# Fitting a helical minibinder to RsfS

A tryptophan sits on a strand of the ribosomal silencing factor RsfS from Peptostreptococcaceae, offering a binder both a broad ring and a stretch of backbone. To one side lies a small loop, and to the other a run of hydrophobic side chains.

Target sequence: MQTREKLKAIYKVLDEKLAKDIKVLNIEKISSVADYFVIASGSSLRQVTALEDAVNDELAKYGENPRSVEGKVSATWILMDYGDIVVNIFEPDVRQTYNLERLWVDAKVEDMETVQA

Starting minibinder, 83 residues: SNPEEEIKELLEKLKGVDANDVAEIENSRNYLKMQQLEVEYLKAEVEEEGGGEDAKARIRRMERLLDEIEDKIKELEEELARQ

Predicted starting complex, target first:
């Protein structure tokens, strides 16, 4: 899949599964390693796990598998590394603690509601 | 934002992490990965702009701190695995 196609699929499945506060950071102009960070919250540890499963299952339909998945045991912060896209799924308190948006202040926030154009 | 200070804070936090604290170990591993990505970006930027020795030295300090953090996380993960 092209990077933008992967991004759309990830956003769609997170949104359909009712993830909270989905944020997409465009870092392609400030990183040579990854193009996008996706950040979302699940309201419970069960929902964090379910969101990870849903993203994994959706991209697997297109032969896309993560290079690594970390944090599945505790499910307070699951990181799925697809290389060009890094997906971070948080329990809300942990998201507030680490505040990844401050780490990447120069990133452009992507408007996913207009991606259909 | 001060990337070197954020890295130092993670290293200090790890000194107090119990090997039974699965969530904190996993979260620290994830944060290490995010910091590694940021340092790689900063390193590439310094090289592209022809940064001076002060900027290069700061990158090297951050890389050494990240190595220390990874070593500490590996120790915690190994101890956790024995449980």
């Amino acid at each position: 899949m092209q990077t933008r196609e992967k991004l759309k699929a990830i956003y769609k499945v997170l949104d359909e599964k009712l993830a909270k506060d989905i944020k997409v950071l465009n870092i392609e102009k400030i990183s040579s390693v990854a193009d996008y960070f996706v950040i979302a919250s699940g309201s419970s540890l069960r929902q964090v796990t379910a969101l990870e499963d849903a993203v994994n299952d959706e991209l697997a339909k297109y032969g896309e598998n993560p290079r690594s998945v970390e944090g599945k045991v505790s499910a307070t912060w699951i990181l799925m590394d697809y290389g060009d896209i890094v997906v971070n799924i948080f329990e809300p308190d942990v998201r507030q603690t680490y505040n990844l948006e401050r780490l990447w202040v120069d990133a452009k926030v992507e408007d996913m509601e207009t991606v259909q154009a | 934002s001060n990337p070197e200070e954020e890295i130092k804070e993670l290293l200090e936090k790890l000194k107090g992490v119990d090997a039974n604290d699965v969530a904190e170990i996993e979260n620290s591993r994830n944060y290490l990965k995010m910091q590694q990505l940021e340092v790689e970006y900063l390193k590439a930027e310094v090289e592209e702009e022809g940064g001076g020795e002060d900027a290069k030295a700061r990158i090297r300090r951050m890389e050494r701190l990240l190595d220390e953090i990874e070593d500490k996380i590996k120790e915690l993960e190994e101890e956790l695995a024995r449980q």

The binder laid its second helix across that tryptophan, target W77. In each round, a script made substitutions in the best design so far, called the template. All structures and binding effects here were computed, and only experiments could confirm them.

## Along the second helix

Round 1 tried E26L+Y41Q, which was predicted to come out far behind the starting design. Binder E26 had rested against target G71 and V73, hydrogen bonding to the backbone of V73 and S74 and to the S74 side chain. Binder Y41 had covered target I30 and W104. The variant could not be placed reliably, and either the lost carboxylate or the lost ring could have been responsible.

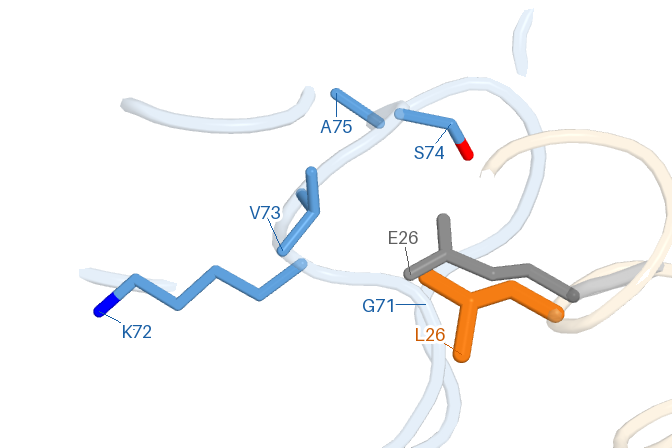
E26L beside target G71, V73 and S74, with the old side chain gray, the new one orange and target residues blue. Here and below, any dashes link polar atoms that lie close in one sampled model; the text counts only contacts that most of the models share.

In round 2, E6A+E38Y was expected to raise affinity, and it became the template. Binder position 6, on the first helix, had no lasting contact before or after. Position 38 lay against target L103 and W104 in both forms, but an aromatic ring plausibly suited those nonpolar neighbours better than a charge. A contribution from E6A could not be excluded.

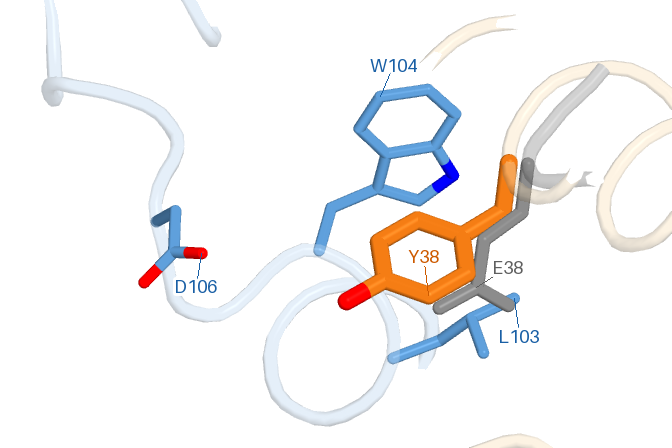
E38Y with target L103, W104 and D106.

In a word, the prediction for round 3's A44G+E45L was neutral, so the template stayed. Binder L45 reached target I30, which the glutamate had not, while G44 gave up alanine's faint touch on the same residue. Glycine also tends to loosen helices, so a gain and a cost may have cancelled.

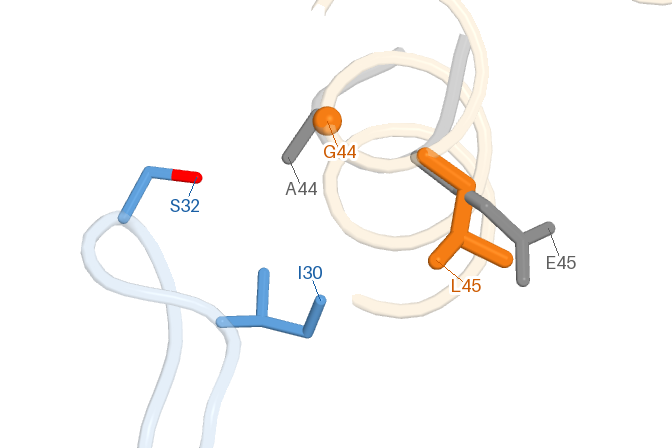
A44G+E45L near target I30 and S32.

Round 4 brought E26L+N27Y, and predicted binding went sharply downward. Binder Y27 kept asparagine's hydrogen bond to target T76 and its contacts with W77 and Y98, and added V94. Binder L26, however, only grazed target S74, and binder V22 came away from target V73. Leucine's side chain cannot hydrogen bond, making the released loop the likelier cause.

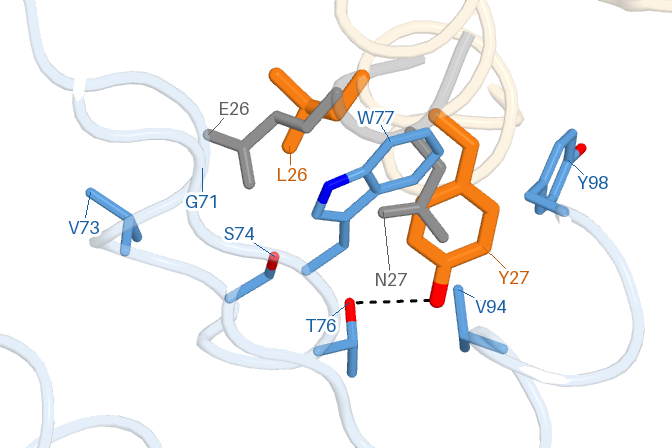
E26L+N27Y among target V73, S74, T76, W77, V94 and Y98.

## The hydrophobic patch and its rim

L37M+E40Y, in round 5, was predicted to finish level with the template and was not kept. Binder M37 preserved leucine's contacts with target V33, F37 and W104 and extended to V86, while binder Y40 settled onto target V33. Flexible methionine seemed an adequate stand-in for leucine, though the added contact brought no clear benefit.

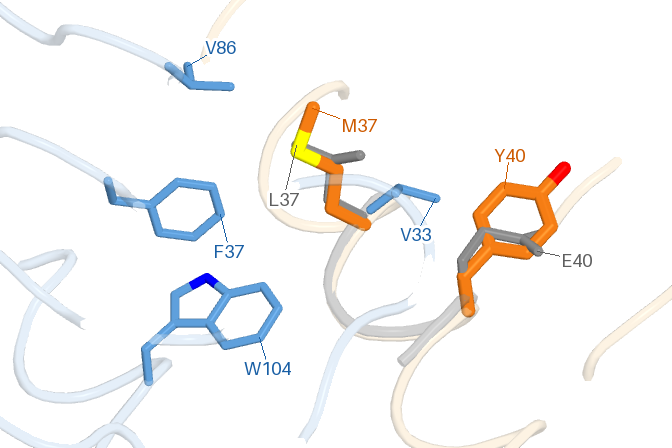
L37M+E40Y with target V33, F37, V86 and W104.

Round 6's E9D+L10Q+E48Q was expected to leave affinity intact, and the template stood. Binder position 9 remained without steady contact, Q10 brushed target Y98, and binder Q48 skimmed target K29 and I30. Elsewhere, packing grew around target L103 and thinned at L100 and W77, perhaps an even trade.

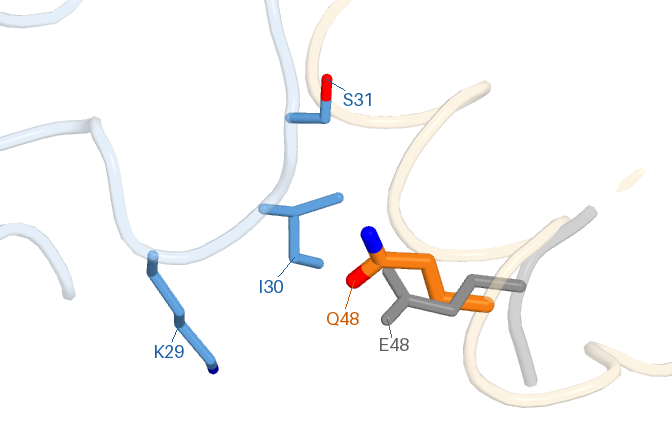
E48Q near target K29, I30 and S31.

For M34Y+Y38I in round 7, the one-word forecast was worse. Binder M34 had nestled among target F37, W77, L79 and L100. Tyrosine left W77 and L79 for L103 and W104, hydrogen bonding to W104 and the L100 backbone. Binder I38 still met target L103 and W104. The rigid ring may have fitted position 34 less well, or position 38 may have missed its aromatic face.

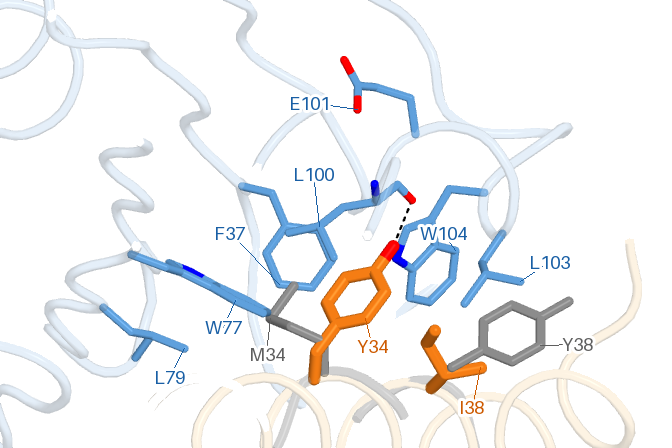
M34Y+Y38I among target F37, W77, L79, L100, L103 and W104.

## The central strand and its flanks

Round 8 paired N30L+Y31R, and computed binding fell steeply. Binder L30 still lay on target W77 and L79 and reached E70, but lacked asparagine's hydrogen bond to the W77 backbone. Binder R31 kept target W77 and Y98 and bonded to the Y98 backbone, but lost L100. Covering a backbone group without a partner could have been costly, as could placing a charge beside nonpolar residues.

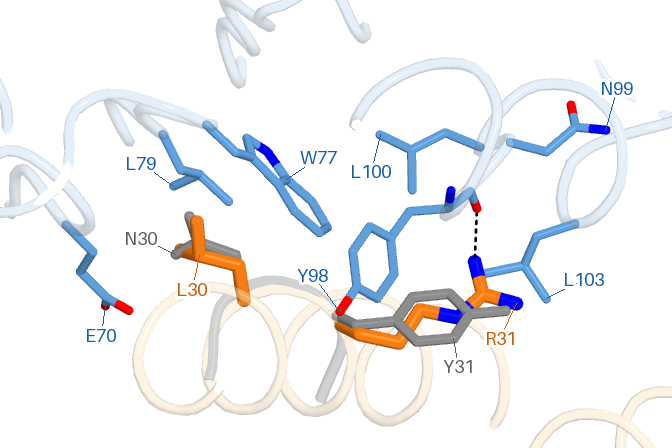
N30L+Y31R with target E70, W77, L79, Y98 and L100.

E24D+Y38F, in round 9, came out even with the template in the prediction and was set aside. The shorter binder D24 lost a marginal contact with target Y98, while binder F38 lay on target L103 and W104 as tyrosine had. This suggested that the hydroxyl at position 38 was dispensable.

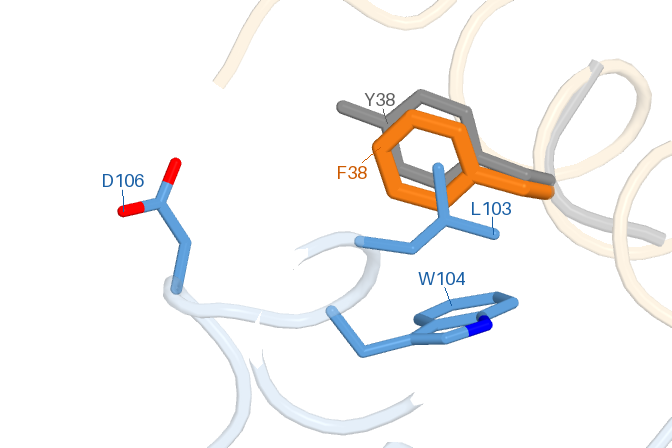
Y38F beside target L103, W104 and D106.

In round 10, E26D+N30W+K33L was expected to lower affinity greatly. Binder D26 kept the charge but no longer held the target loop, presumably because it was one carbon too short. Binder W30 covered target E70, W77 and L79 without the backbone hydrogen bond, and K33L removed a salt bridge to target D81. With these polar links lost together, the blame could not be divided.

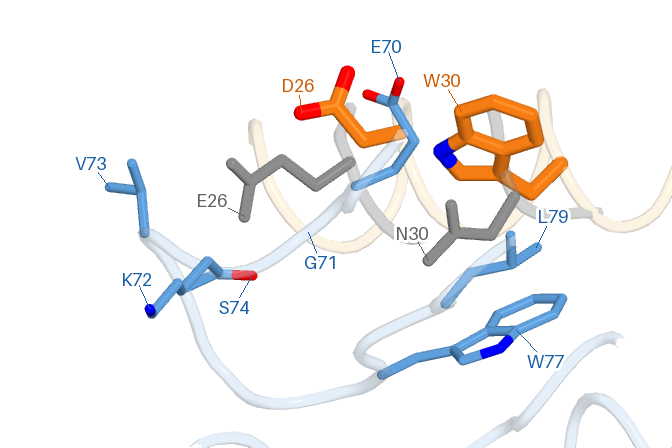
E26D+N30W with target E70, G71, V73, S74, W77 and L79.

The short verdict on round 11's N30M+Y38E+Y41I was much worse predicted binding. Binder M30 spread over target E70, G71, W77, I78 and L79, yet made no bond to the W77 backbone. Binder E38 left target W104 and scarcely reached L103, while binder I41 kept target I30 and W104 and exchanged K29 for S31. Broader contact at position 30 apparently could not offset the missing hydrogen bond and rings.

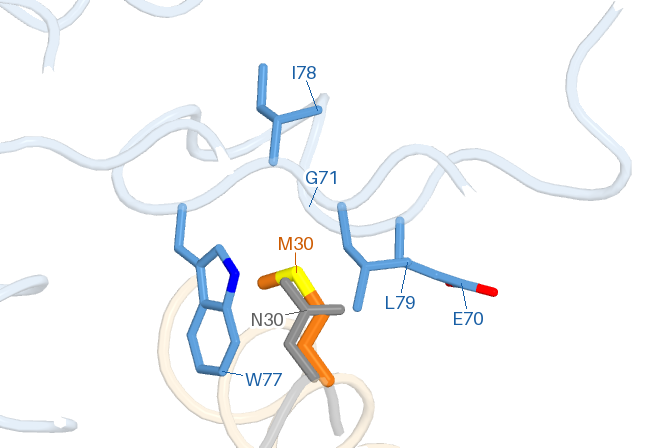
N30M among target E70, G71, W77, I78 and L79.

## From the loop to the patch

Round 12 combined E26K+Q35E+L37V, and the predicted direction was far downward. The variant had no dependable pose, so its contacts could not explain the result. Lysine reversed the charge that had faced target V73 and S74, and valine shortened the side chain that had met target V33, F37 and W104. Both looked riskier than altering binder Q35, which had hardly reached target L103.

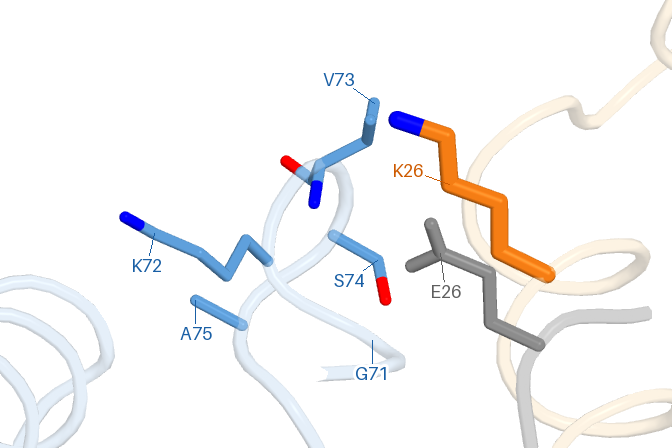
E26K laid onto the earlier design's pose, beside target G71, V73 and S74.

S28D+L37I, in round 13, was predicted to trail the template by a wide margin. The contacts offered little explanation: binder D28 gained a hydrogen bond to target Y98, and binder I37 retained target V33, F37 and W104. Binder K13 lost its bond to target Y98, but that had also happened in neutral rounds. Aspartate and beta-branched isoleucine may simply have sat less comfortably in the helix.

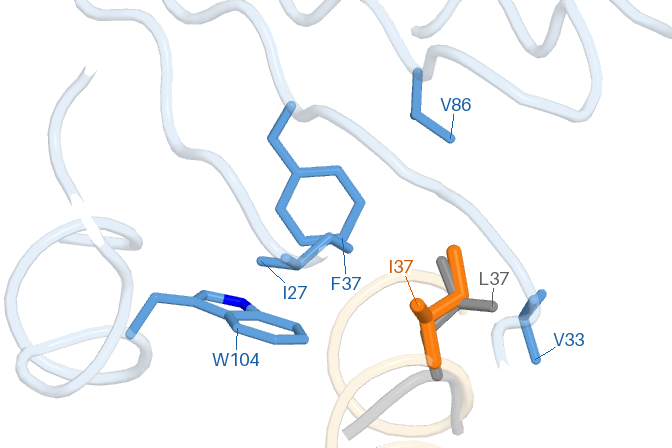
L37I with target I27, V33, F37, V86 and W104.

Round 14's E26R+N30E+A44I was expected to cut affinity severely. The binder adopted a different pose, in which E30 took over the target loop, bonding to the backbone of K72, V73 and S74 and to the S74 side chain. Binder R26 only brushed target V73, and binder I44 met target V33. The loop seemed to attract glutamate, but supplying it a helical turn away sacrificed position 30's hold on target W77.

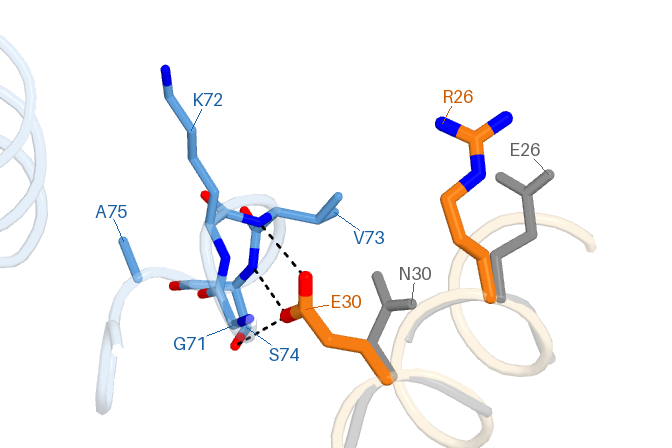
E26R+N30E by target G71, K72, V73 and S74, with the old binder laid onto the new pose.

## Around the target's helices and outer loops

Summed up in a word, N27S+Q35R in round 15 was neutral for predicted binding, and it was not carried forward. Binder S27 still touched target Y98 but lost W77 and the hydrogen bond to T76. Binder R35 leaned more fully on target L103 than glutamine had. Either the T76 bond mattered little or the new packing compensated.

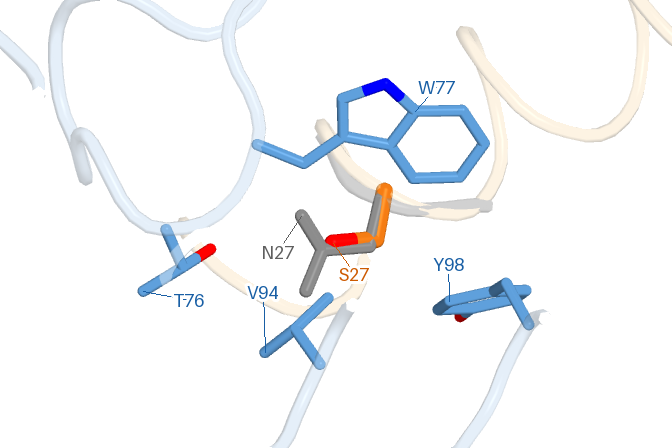
N27S with target T76, W77, V94 and Y98.

Round 16 tried Q35A+E45L+E48Q, and predicted binding moved upward, making this the template. Binder A35 sat against target L103, binder L45 covered target K29 and I30, and binder Q48 lightly touched that same pair. On the binder's first helix, P3 and I7 also reached target L103, with P3 adding target V105.

Small, helix-friendly alanine may have allowed a closer approach while leucine extended the nonpolar face. E45L and E48Q had each appeared in neutral rounds, but with other partners, so no single substitution earned the credit.

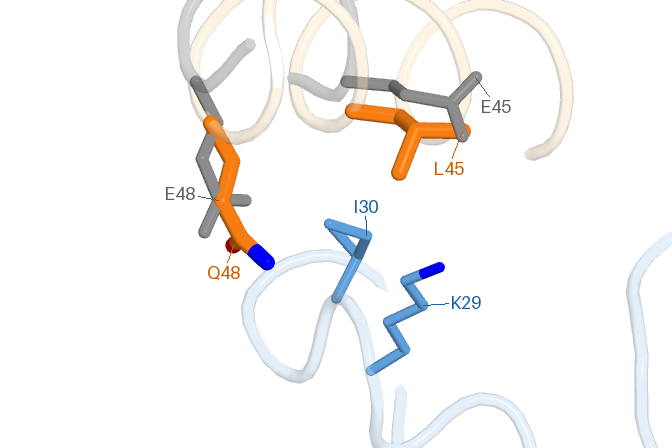
E45L+E48Q beside target K29 and I30.

L37A+Y38W, in round 17, was predicted to land far behind that template. Binder A37 still touched target V33 and W104 but fell short of F37. Binder W38 kept target L103 and W104, trading a hydrogen bond to D106 for one to the L103 backbone. Binder P3, I7 and A35 each lost packing. A gap at position 37, crowding at 38, or both could account for the drop.

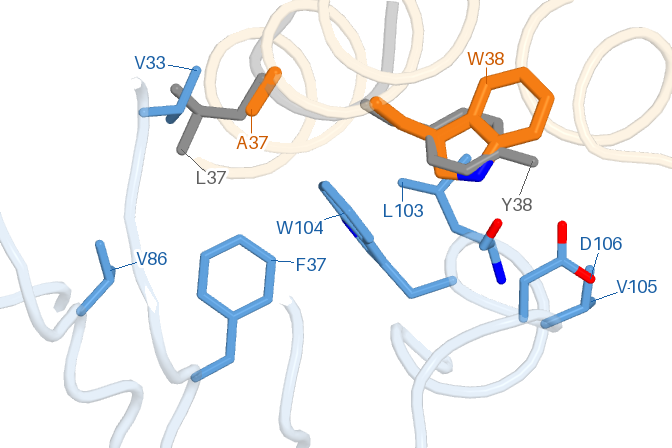
L37A+Y38W among target V33, F37, L103, W104 and D106.

In round 18, E24Q+E26S+Y41E was expected to lower affinity. Binder Q24 lost the template's hydrogen bond to target Y98, and binder S26 only skimmed target G71 and S74. Binder E41 bonded to target S31 and kept W104, but left I30 and D106. Serine was probably too short to hold the loop, though the other substitutions may have shared the cost.

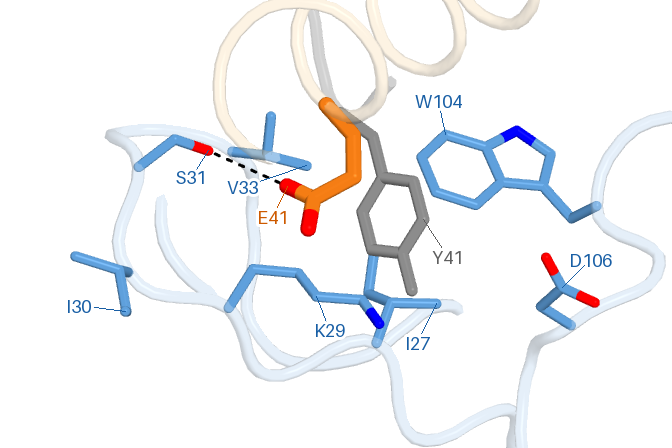
Y41E with target I30, S31, W104 and D106.

## What RsfS wants from a binder

The best design came from round 16. It carried E6A+Q35A+E38Y+E45L+E48Q and was predicted to bind far better than the start, with a confidently modelled interface.

Final sequence: SNPEEAIKELLEKLKGVDANDVAEIENSRNYLKMAQLYVEYLKALVEQEGGGEDAKARIRRMERLLDEIEDKIKELEEELARQ

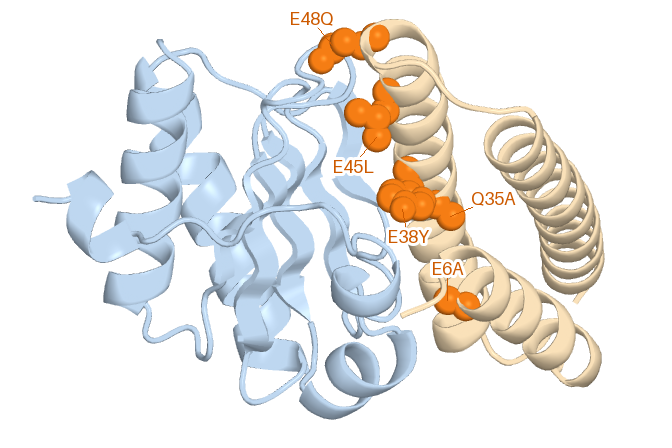
The final complex, with the target pale blue, the binder pale orange and side chains that differ from the start as orange spheres.

The predictions favored precise polar contacts at one end of the second helix: glutamate at binder position 26 for the target's V73 and S74 backbone, and asparagine at 30 for the backbone of target W77. Every variant replacing either fared worse, although neither was changed alone. Nearby, the best design kept binder Y31 on target W77 and Y98, and binder K33 paired with target D81.

Farther along, they favored well-fitted hydrophobic side chains: flexible methionine at binder position 34, leucine or methionine at 37 over target F37, and tyrosine or phenylalanine at 38 against target L103 and W104. Binder A35, Y41 and L45 completed that face, which stretched to target I30.

The substitutions to avoid, judging from these combined changes, were those that shortened binder E26 or removed its negative charge, traded the backbone bond at 30 for bulk, put small or beta-branched residues at 37, or placed charges at 31, 38 or 41. Touching more of RsfS was not enough to improve predicted binding, which favored keeping the backbone hydrogen bonds while extending the nonpolar face.